# Mutating a minibinder against a Nostoc DUF1524 protein

The target is a DUF1524 domain-containing protein from Nostoc, or possibly one domain of it. The site is mostly helical and rich in hydrophobic side chains, with polar residues and loops among them.

Target sequence: MRVRFLWLTLITLLMLEVQKLKAGKDHNLGDFDVSLDTDFFTKNVFRMSSVATNTFILLLAQAKPLNFIQGTNISLQDVLSQGNRKEFHHIFPKAHLQRLENQYKDEQINCLANFSVLSRTDNNKIKDQSPSKYRSEMPTDDQILDQILATHFCPINVFIDDYESFLTSRAELLLKKAKELSQVI

Starting binder, 67 residues with three helices: RDDLWRELEKLRDALLSGEFPSSEKRRILVRIFFLLANEIDDDEDDEEVEEALEFLMDIYKEVDEKD

Folding the sequences together gives this model.
Amino acid sequence: MRVRFLWLTLITLLMLEVQKLKAGKDHNLGDFDVSLDTDFFTKNVFRMSSVATNTFILLLAQAKPLNFIQGTNISLQDVLSQGNRKEFHHIFPKAHLQRLENQYKDEQINCLANFSVLSRTDNNKIKDQSPSKYRSEMPTDDQILDQILATHFCPINVFIDDYESFLTSRAELLLKKAKELSQVI
Amino acid sequence: RDDLWRELEKLRDALLSGEFPSSEKRRILVRIFFLLANEIDDDEDDEEVEEALEFLMDIYKEVDEKD
């Protein structure tokens, strides 16, 4: 009940501001106080039922991601479809991270910043390999590789196999874009 | 059906009118998701929340398909 009331209140306010925009009137859609930091991406666990995860998925989709391994086009309808839950996978495989001395907790492995759009076929090519190892399955051309990584907000340091550096860098790229979308209207 | 779903339908109708550029509809929907994520702390599964999120995601897909 309390969550439903928050939903109703927020949706009503947003609908009214959209109607002002349609009428060419002043509106407050760009004036939302959206407090975001990198913790949004590193402290929220990827869980399909959560608001944070669906927000993350939409952030990825609006960048029109290329297939992470092969660089082919992806349909946004496929990315956003309820039936495509198997199209989101770890960039650093869970089994790989679990073998490291760091003894990462599940929350650290399963945070939003370690997920992207990856087909089941691509995930099968990755298996439990670190990014430097599965790099051999990705295009050899550096310009194509840079395009793929950019569409996923993925830093090139992913291939150094330093999970903590990767998370920090990717969360900053994600945060920069999230702030641009939430603050520019 | 109740007040929440009526307001969700009104939001859909307001966004899907042909007067907005599709790029603006998409940006507005992204902001709606971030506002909801910032204001709603849902640590537990809620079927109606899941349905509402899917409803909003479907609006985004409709906007994208018409482009």
């Amino acid at each position: 009940m309390r969550v439903r009331f928050l939903w109703l209140t927020l949706i009503t306010l947003l609908m009214l501001e959209v109607q002002k925009l349609k009428a060419g009137k002043d509106h407050n859609l760009g004036d939302f106080d959206v407090s975001l930091d990198t913790d949004f991406f590193t402290k929220n666990v990827f869980r399909m039922s959560s608001v944070a995860t669906n927000t993350f998925i939409l952030l990825l989709a609006q960048a029109k991601p290329l297939n992470f391994i092969q660089g082919t086009n992806i349909s946004l309808q496929d990315v956003l479809s309820q039936g495509n839950r198997k199209e989101f996978h770890h960039i650093f495989p869970k089994a790989h991270l679990q073998r490291l001395e760091n003894q990462y907790k599940d929350e650290q492995i399963n945070c939003l910043a370690n997920f992207s759009v990856l087909s089941r076929t691509d995930n099968n090519k990755i298996k439990d390999q670190s990014p430097s190892k599965y790099r051999s399955e990705m295009p050899t051309d550096d310009q194509i590789l840079d395009q793929i990584l950019a569409t996923h907000f993925c830093p090139i340091n992913v291939f150094i196999d330093d999970y903590e550096s990767f998370l920090t860098s990717r969360a900053e790229l994600l945060l920069k874009k999230a702030k641009e979308l939430s603050q520019v209207i | 059906r109740d007040d929440l779903w009526r307001e969700l339908e009104k939001l859909r109708d307001a966004l899907l009118s042909g007067e907005f550029p599709s790029s603006e509809k998409r940006r507005i929907l992204v902001r709606i998701f971030f506002l909801l994520a910032n204001e709603i702390d849902d640590d537990e599964d809620d079927e109606e929340v899941e349905e509402a999120l899917e409803f909003l995601m479907d609006i985004y897909k409709e906007v994208d398909e018409k482009d």

Structures and outcomes here are all predictions of how well the proteins fit together, and none has been checked by experiment. Each trial mutates the running best and is compared with it. Residues are the binder's unless assigned to the target.

## Trial 1: K10→Y and E50→N

Q: K10 in helix 1 rests against target M15, and E50 in helix 3 against target S49. What happens with tyrosine and asparagine here?

A: The predicted effect is strongly negative. Y10 only grazes target V18 and K22, and N50 hardly reaches target S49. D3 and L4 lose target L8, suggesting that helix 1 shifts, though either mutation could be responsible.

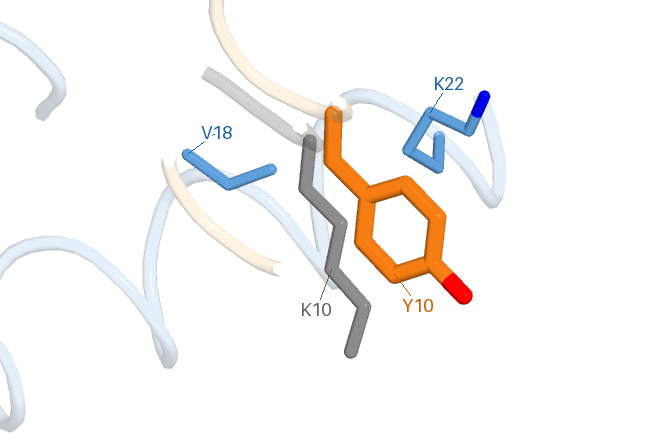
K10→Y near target V18 and K22, with the old binder overlaid on the new pose: old side chain gray, new orange, target residues blue. Throughout, dashed lines are the polar contacts of just the one model drawn; some don't hold up in repeat predictions, and the text doesn't count them.

## Trial 2: L29→D and E48→Y

Q: L29 in helix 2 brushes target L58, while E48 in helix 3 forms a salt bridge with target R4. How does moving the acidic group fare?

A: It comes out far behind in the prediction, and the binder cannot be placed reliably. Losing the bridge or putting charge near a leucine might each be costly.

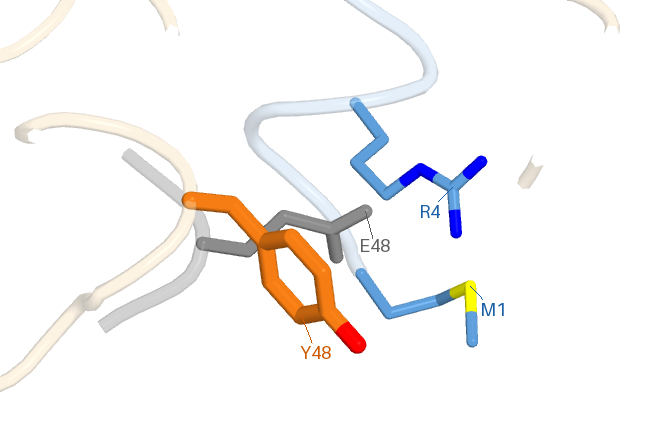
E48→Y with target M1 and R4.

## Trial 3: D2→N and E19→Q

Q: Both sit in loops, D2 pairing with target R4 and E19 skimming target K22. Do their charges matter?

A: The prediction is essentially unchanged. Neither amide keeps a consistent hold on the target, so these charges appear dispensable. The starting design stays.

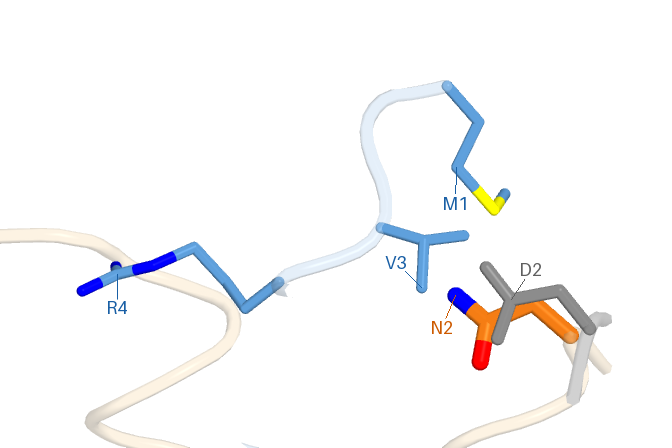
D2→N with target M1, V3 and R4.

## Trial 4: E7→Y and V49→D

Q: E7 in helix 1 lies against target L8, and V49 in helix 3 against target W7. What do a ring and an acid bring?

A: They are expected to hurt badly. Y7 meets target I11 and M15, and D49 hydrogen-bonds to target W7, but L15 loses target V18. Partly burying the aspartate may cost more than its bond repays, although neither mutation is isolated.

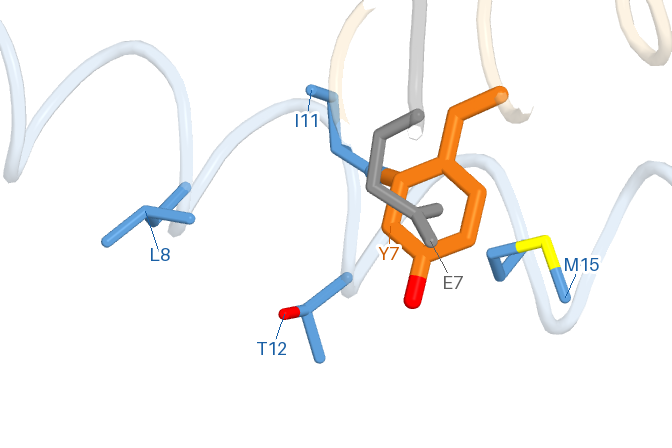
E7→Y with target L8, I11, T12 and M15.

## Trial 5: E7→N

Q: What if E7, beside target L8, becomes asparagine instead?

A: This comes out ahead in the prediction and becomes the running best. N7 hydrogen-bonds to target T12 and touches target M15, while L4 gains target I11. A short, neutral amide probably suits a lone hydroxyl amid hydrophobic neighbors.

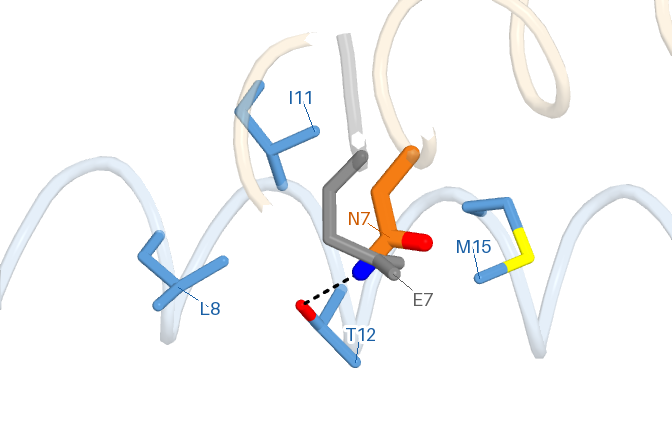
E7→N with target L8, I11, T12 and M15.

## Trial 6: V30→I and E39→H

Q: In helix 2, V30 contacts target L58 and L181, and E39 contacts target L10. How do isoleucine and histidine compare?

A: The predicted effect is positive, and both are carried forward. I30 keeps its partners and adds target Q62, while H39 stays against target L10. Fuller packing or removing an acid beside leucine could explain the gain.

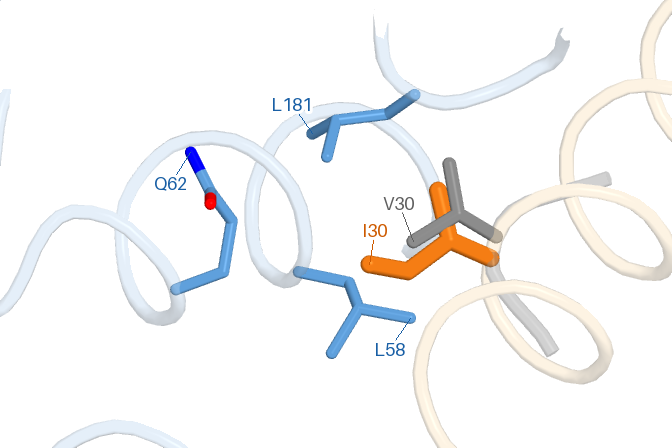
V30→I with target L58, Q62 and L181.

## Trial 7: L4→V

Q: L4 in helix 1 nestles among target R4, W7, L8 and I11. Will a smaller hydrophobic residue do?

A: It is expected to hurt. V4 retains only target L8, and the salt bridge from D2 to target R4 disappears. Leucine's extra reach seems to matter.

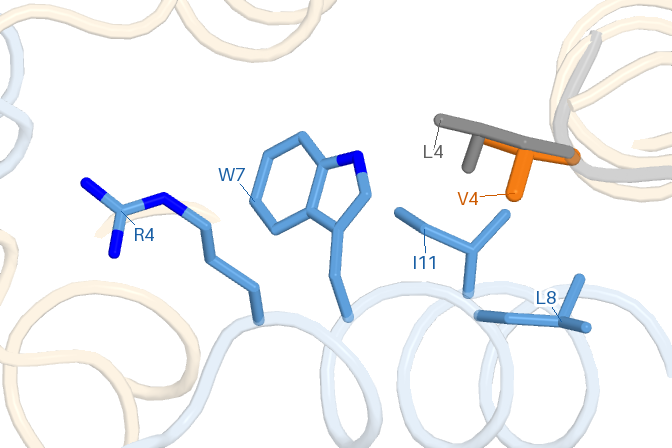
L4→V with target R4, W7, L8 and I11.

## Trial 8: D45→H

Q: Loop residue D45 makes a salt bridge with target R47 and a hydrogen bond with target S49. Can histidine substitute?

A: The design falls behind in the prediction. H45 loses both interactions and just skims target S49, probably because it lacks the carboxylate that served both partners.

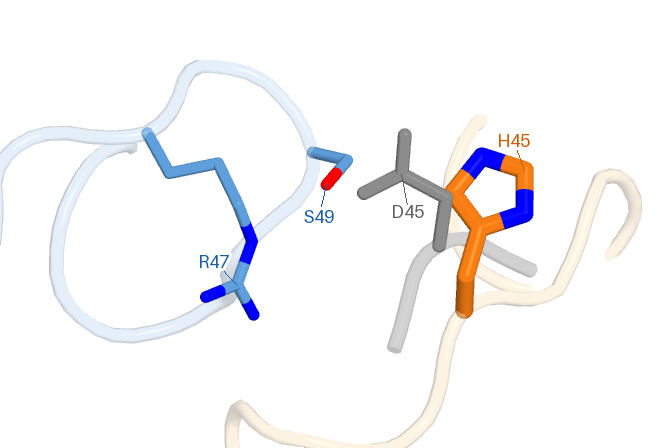
D45→H with target R47 and S49.

## Trial 9: D3→E

Q: D3 in helix 1 touches target L8. What does a longer acid change?

A: The predicted effect is neutral, and D3 stays. E3 touches the same leucine, so the added length apparently finds nothing useful.

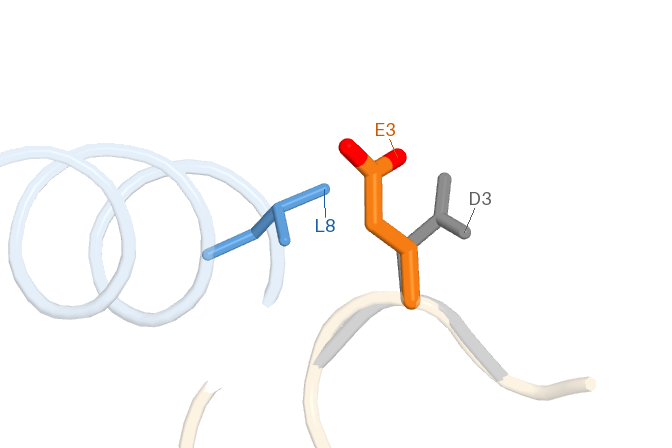
D3→E with target L8.

## Trial 10: F34→N

Q: F34 in helix 2 sits among target L36, F40, T55 and A178. How does an amide fare there?

A: Far behind, in the prediction. N34 hydrogen-bonds to target S182 but gives up the ring's contacts, and I30 loses target L58. A polar bond probably cannot compensate for vacating this largely hydrophobic pocket.

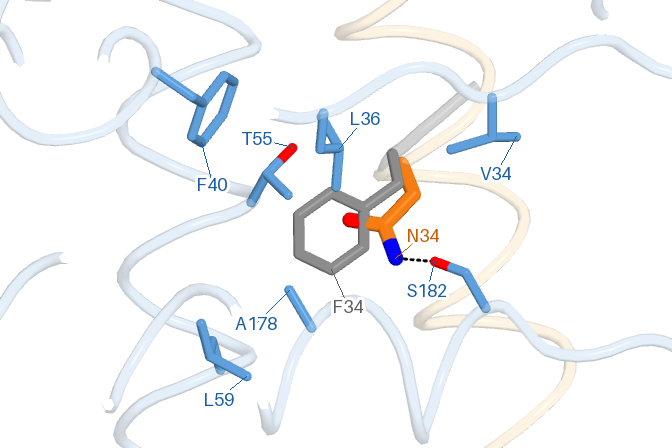
F34→N with target V34, L36, F40, T55, L59, A178 and S182.

## Trial 11: L11→Y and L36→I

Q: L11 in helix 1 meets target M15 and V18, and L36 in helix 2 meets target W7, L10 and I11. What follows from reshaping both?

A: A large negative effect is predicted. Y11 keeps its partners, while I36 trades target L10 and I11 for target V51. L4 also loses target R4 and L8. Either new shape may disturb the fit along the target's first helix.

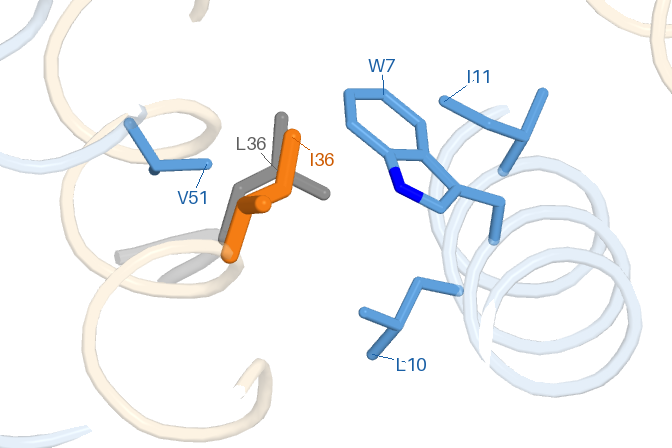
L36→I with target W7, L10, I11 and V51.

## Trial 12: R31→Q

Q: R31 in helix 2 hydrogen-bonds to the backbone of target L29, F32 and S182. Can glutamine stand in?

A: The prediction comes out level, and R31 stays. Q31 bonds to the backbone of target L181 and S182, suggesting that positive charge is unnecessary here.

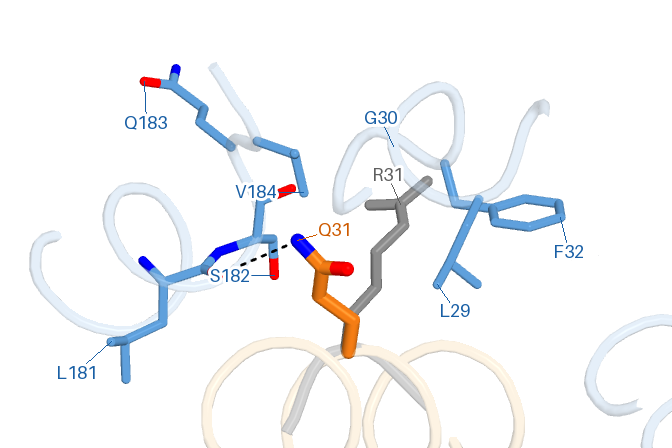
R31→Q with target L29, G30, F32, L181, S182, Q183 and V184.

## Trial 13: R31→Y and V49→T

Q: R31 holds those backbone bonds, and V49 leans on target W7. What do hydroxyl-bearing replacements offer?

A: They are expected to help, and both join the running best. Y31 spreads across target L29, G30, V34, S182 and V184 while bonding to the backbone of target F32. T49 hydrogen-bonds to target W7, as D49 did, but with no charge and a valine-like shape. Either mutation may supply the gain.

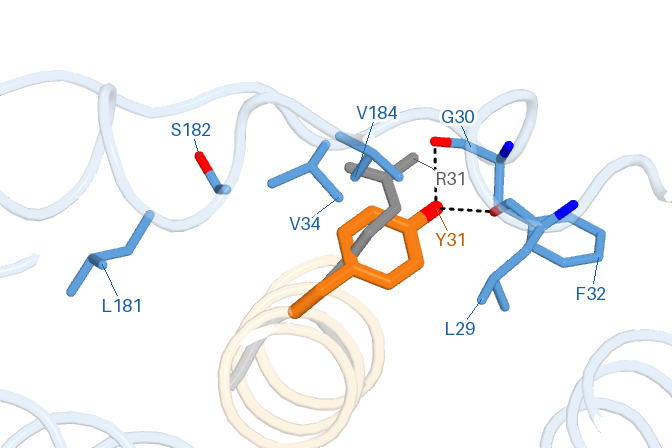
R31→Y with target L29, G30, F32, V34, L181, S182 and V184.

## Trial 14: L53→W and K61→L

Q: In helix 3, L53 contacts target W7, V51 and N54, and K61 contacts target Q77 and L80. What does more hydrophobic surface do?

A: The pair comes out far behind in the prediction. Both keep their partners and L61 adds target L76, but T49 loses its hydrogen bond to target W7. Crowding by tryptophan is possible, though the contacts leave so large a drop unexplained.

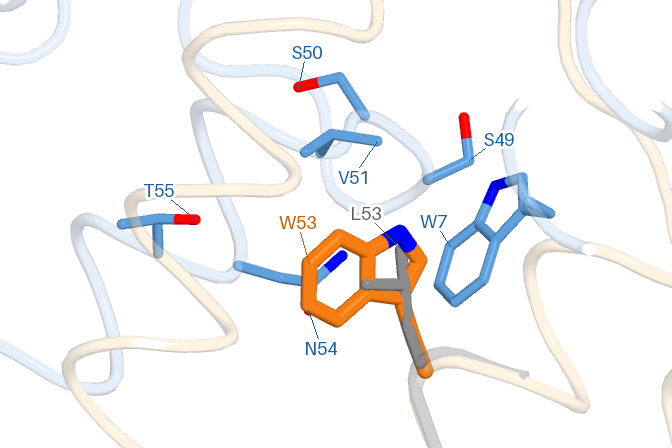
L53→W with target W7, S49, S50, V51, N54 and T55.

## Trial 15: L8→I and A14→S

Q: In helix 1, L8 touches target I11, and A14 touches target V18 and Q19. Do conservative swaps register?

A: The predicted outcome is about the same, so neither is kept. I8 retains target I11, while S14 only brushes target V18, Q19 and K22. Both positions seem to tolerate modest changes.

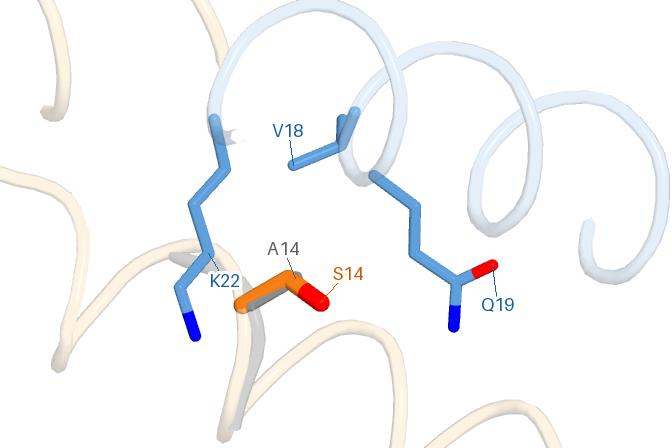
A14→S with target V18, Q19 and K22.

## Trial 16: R27→A

Q: R27 in helix 2 hydrogen-bonds to the backbone of target E180 and Q183. What happens when it is trimmed?

A: The prediction holds steady, and R27 stays. A27 lies against target L181 and V184, which may offset the lost bonds.

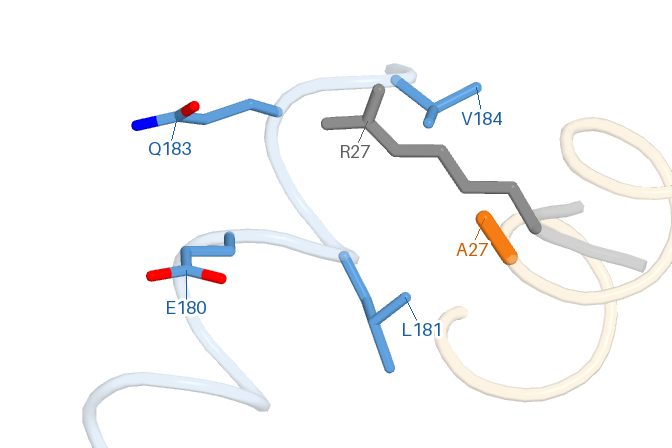
R27→A with target E180, L181, Q183 and V184.

## What this target wants

The overall best comes from trial 13 and carries E7→N, V30→I, R31→Y, E39→H and V49→T. It comes out far ahead of the start in the prediction, with a confidently modelled interface.

Final sequence: RDDLWRNLEKLRDALLSGEFPSSEKRRILIYIFFLLANHIDDDEDDEETEEALEFLMDIYKEVDEKD

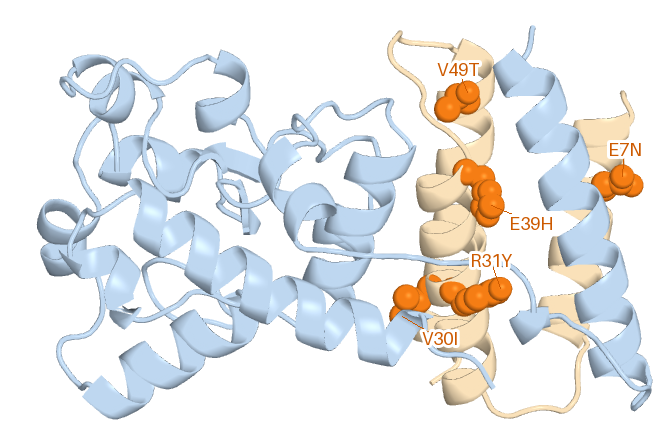
The final complex, with the target pale blue, the binder pale orange and side chains differing from the start as orange spheres.

The predictions favor well-fitted hydrophobic side chains, most clearly F34 in the pocket by target L36, L59 and A178, and L4 against target W7, L8 and I11. Leucines at 11, 36 and 53 also line the interface and are worth keeping, though they were changed only in paired mutations.

Among polar contacts, the predictions favor a small amide at 7 for target T12 and an acid at 45 for target R47 and S49. I30 with H39, and Y31 with T49, are supported as pairs, suggesting snug packing combined with uncharged hydrogen bonding. The charges at 2, 19, 27 and 31 appear optional.

The modelled results argue against shortening L4, making position 34 small and polar, or removing the acid at 45. Less certainly, they discourage aromatic rings at 7, 10, 11, 48 and 53, and acids at 29 and 49 beside hydrophobic target residues.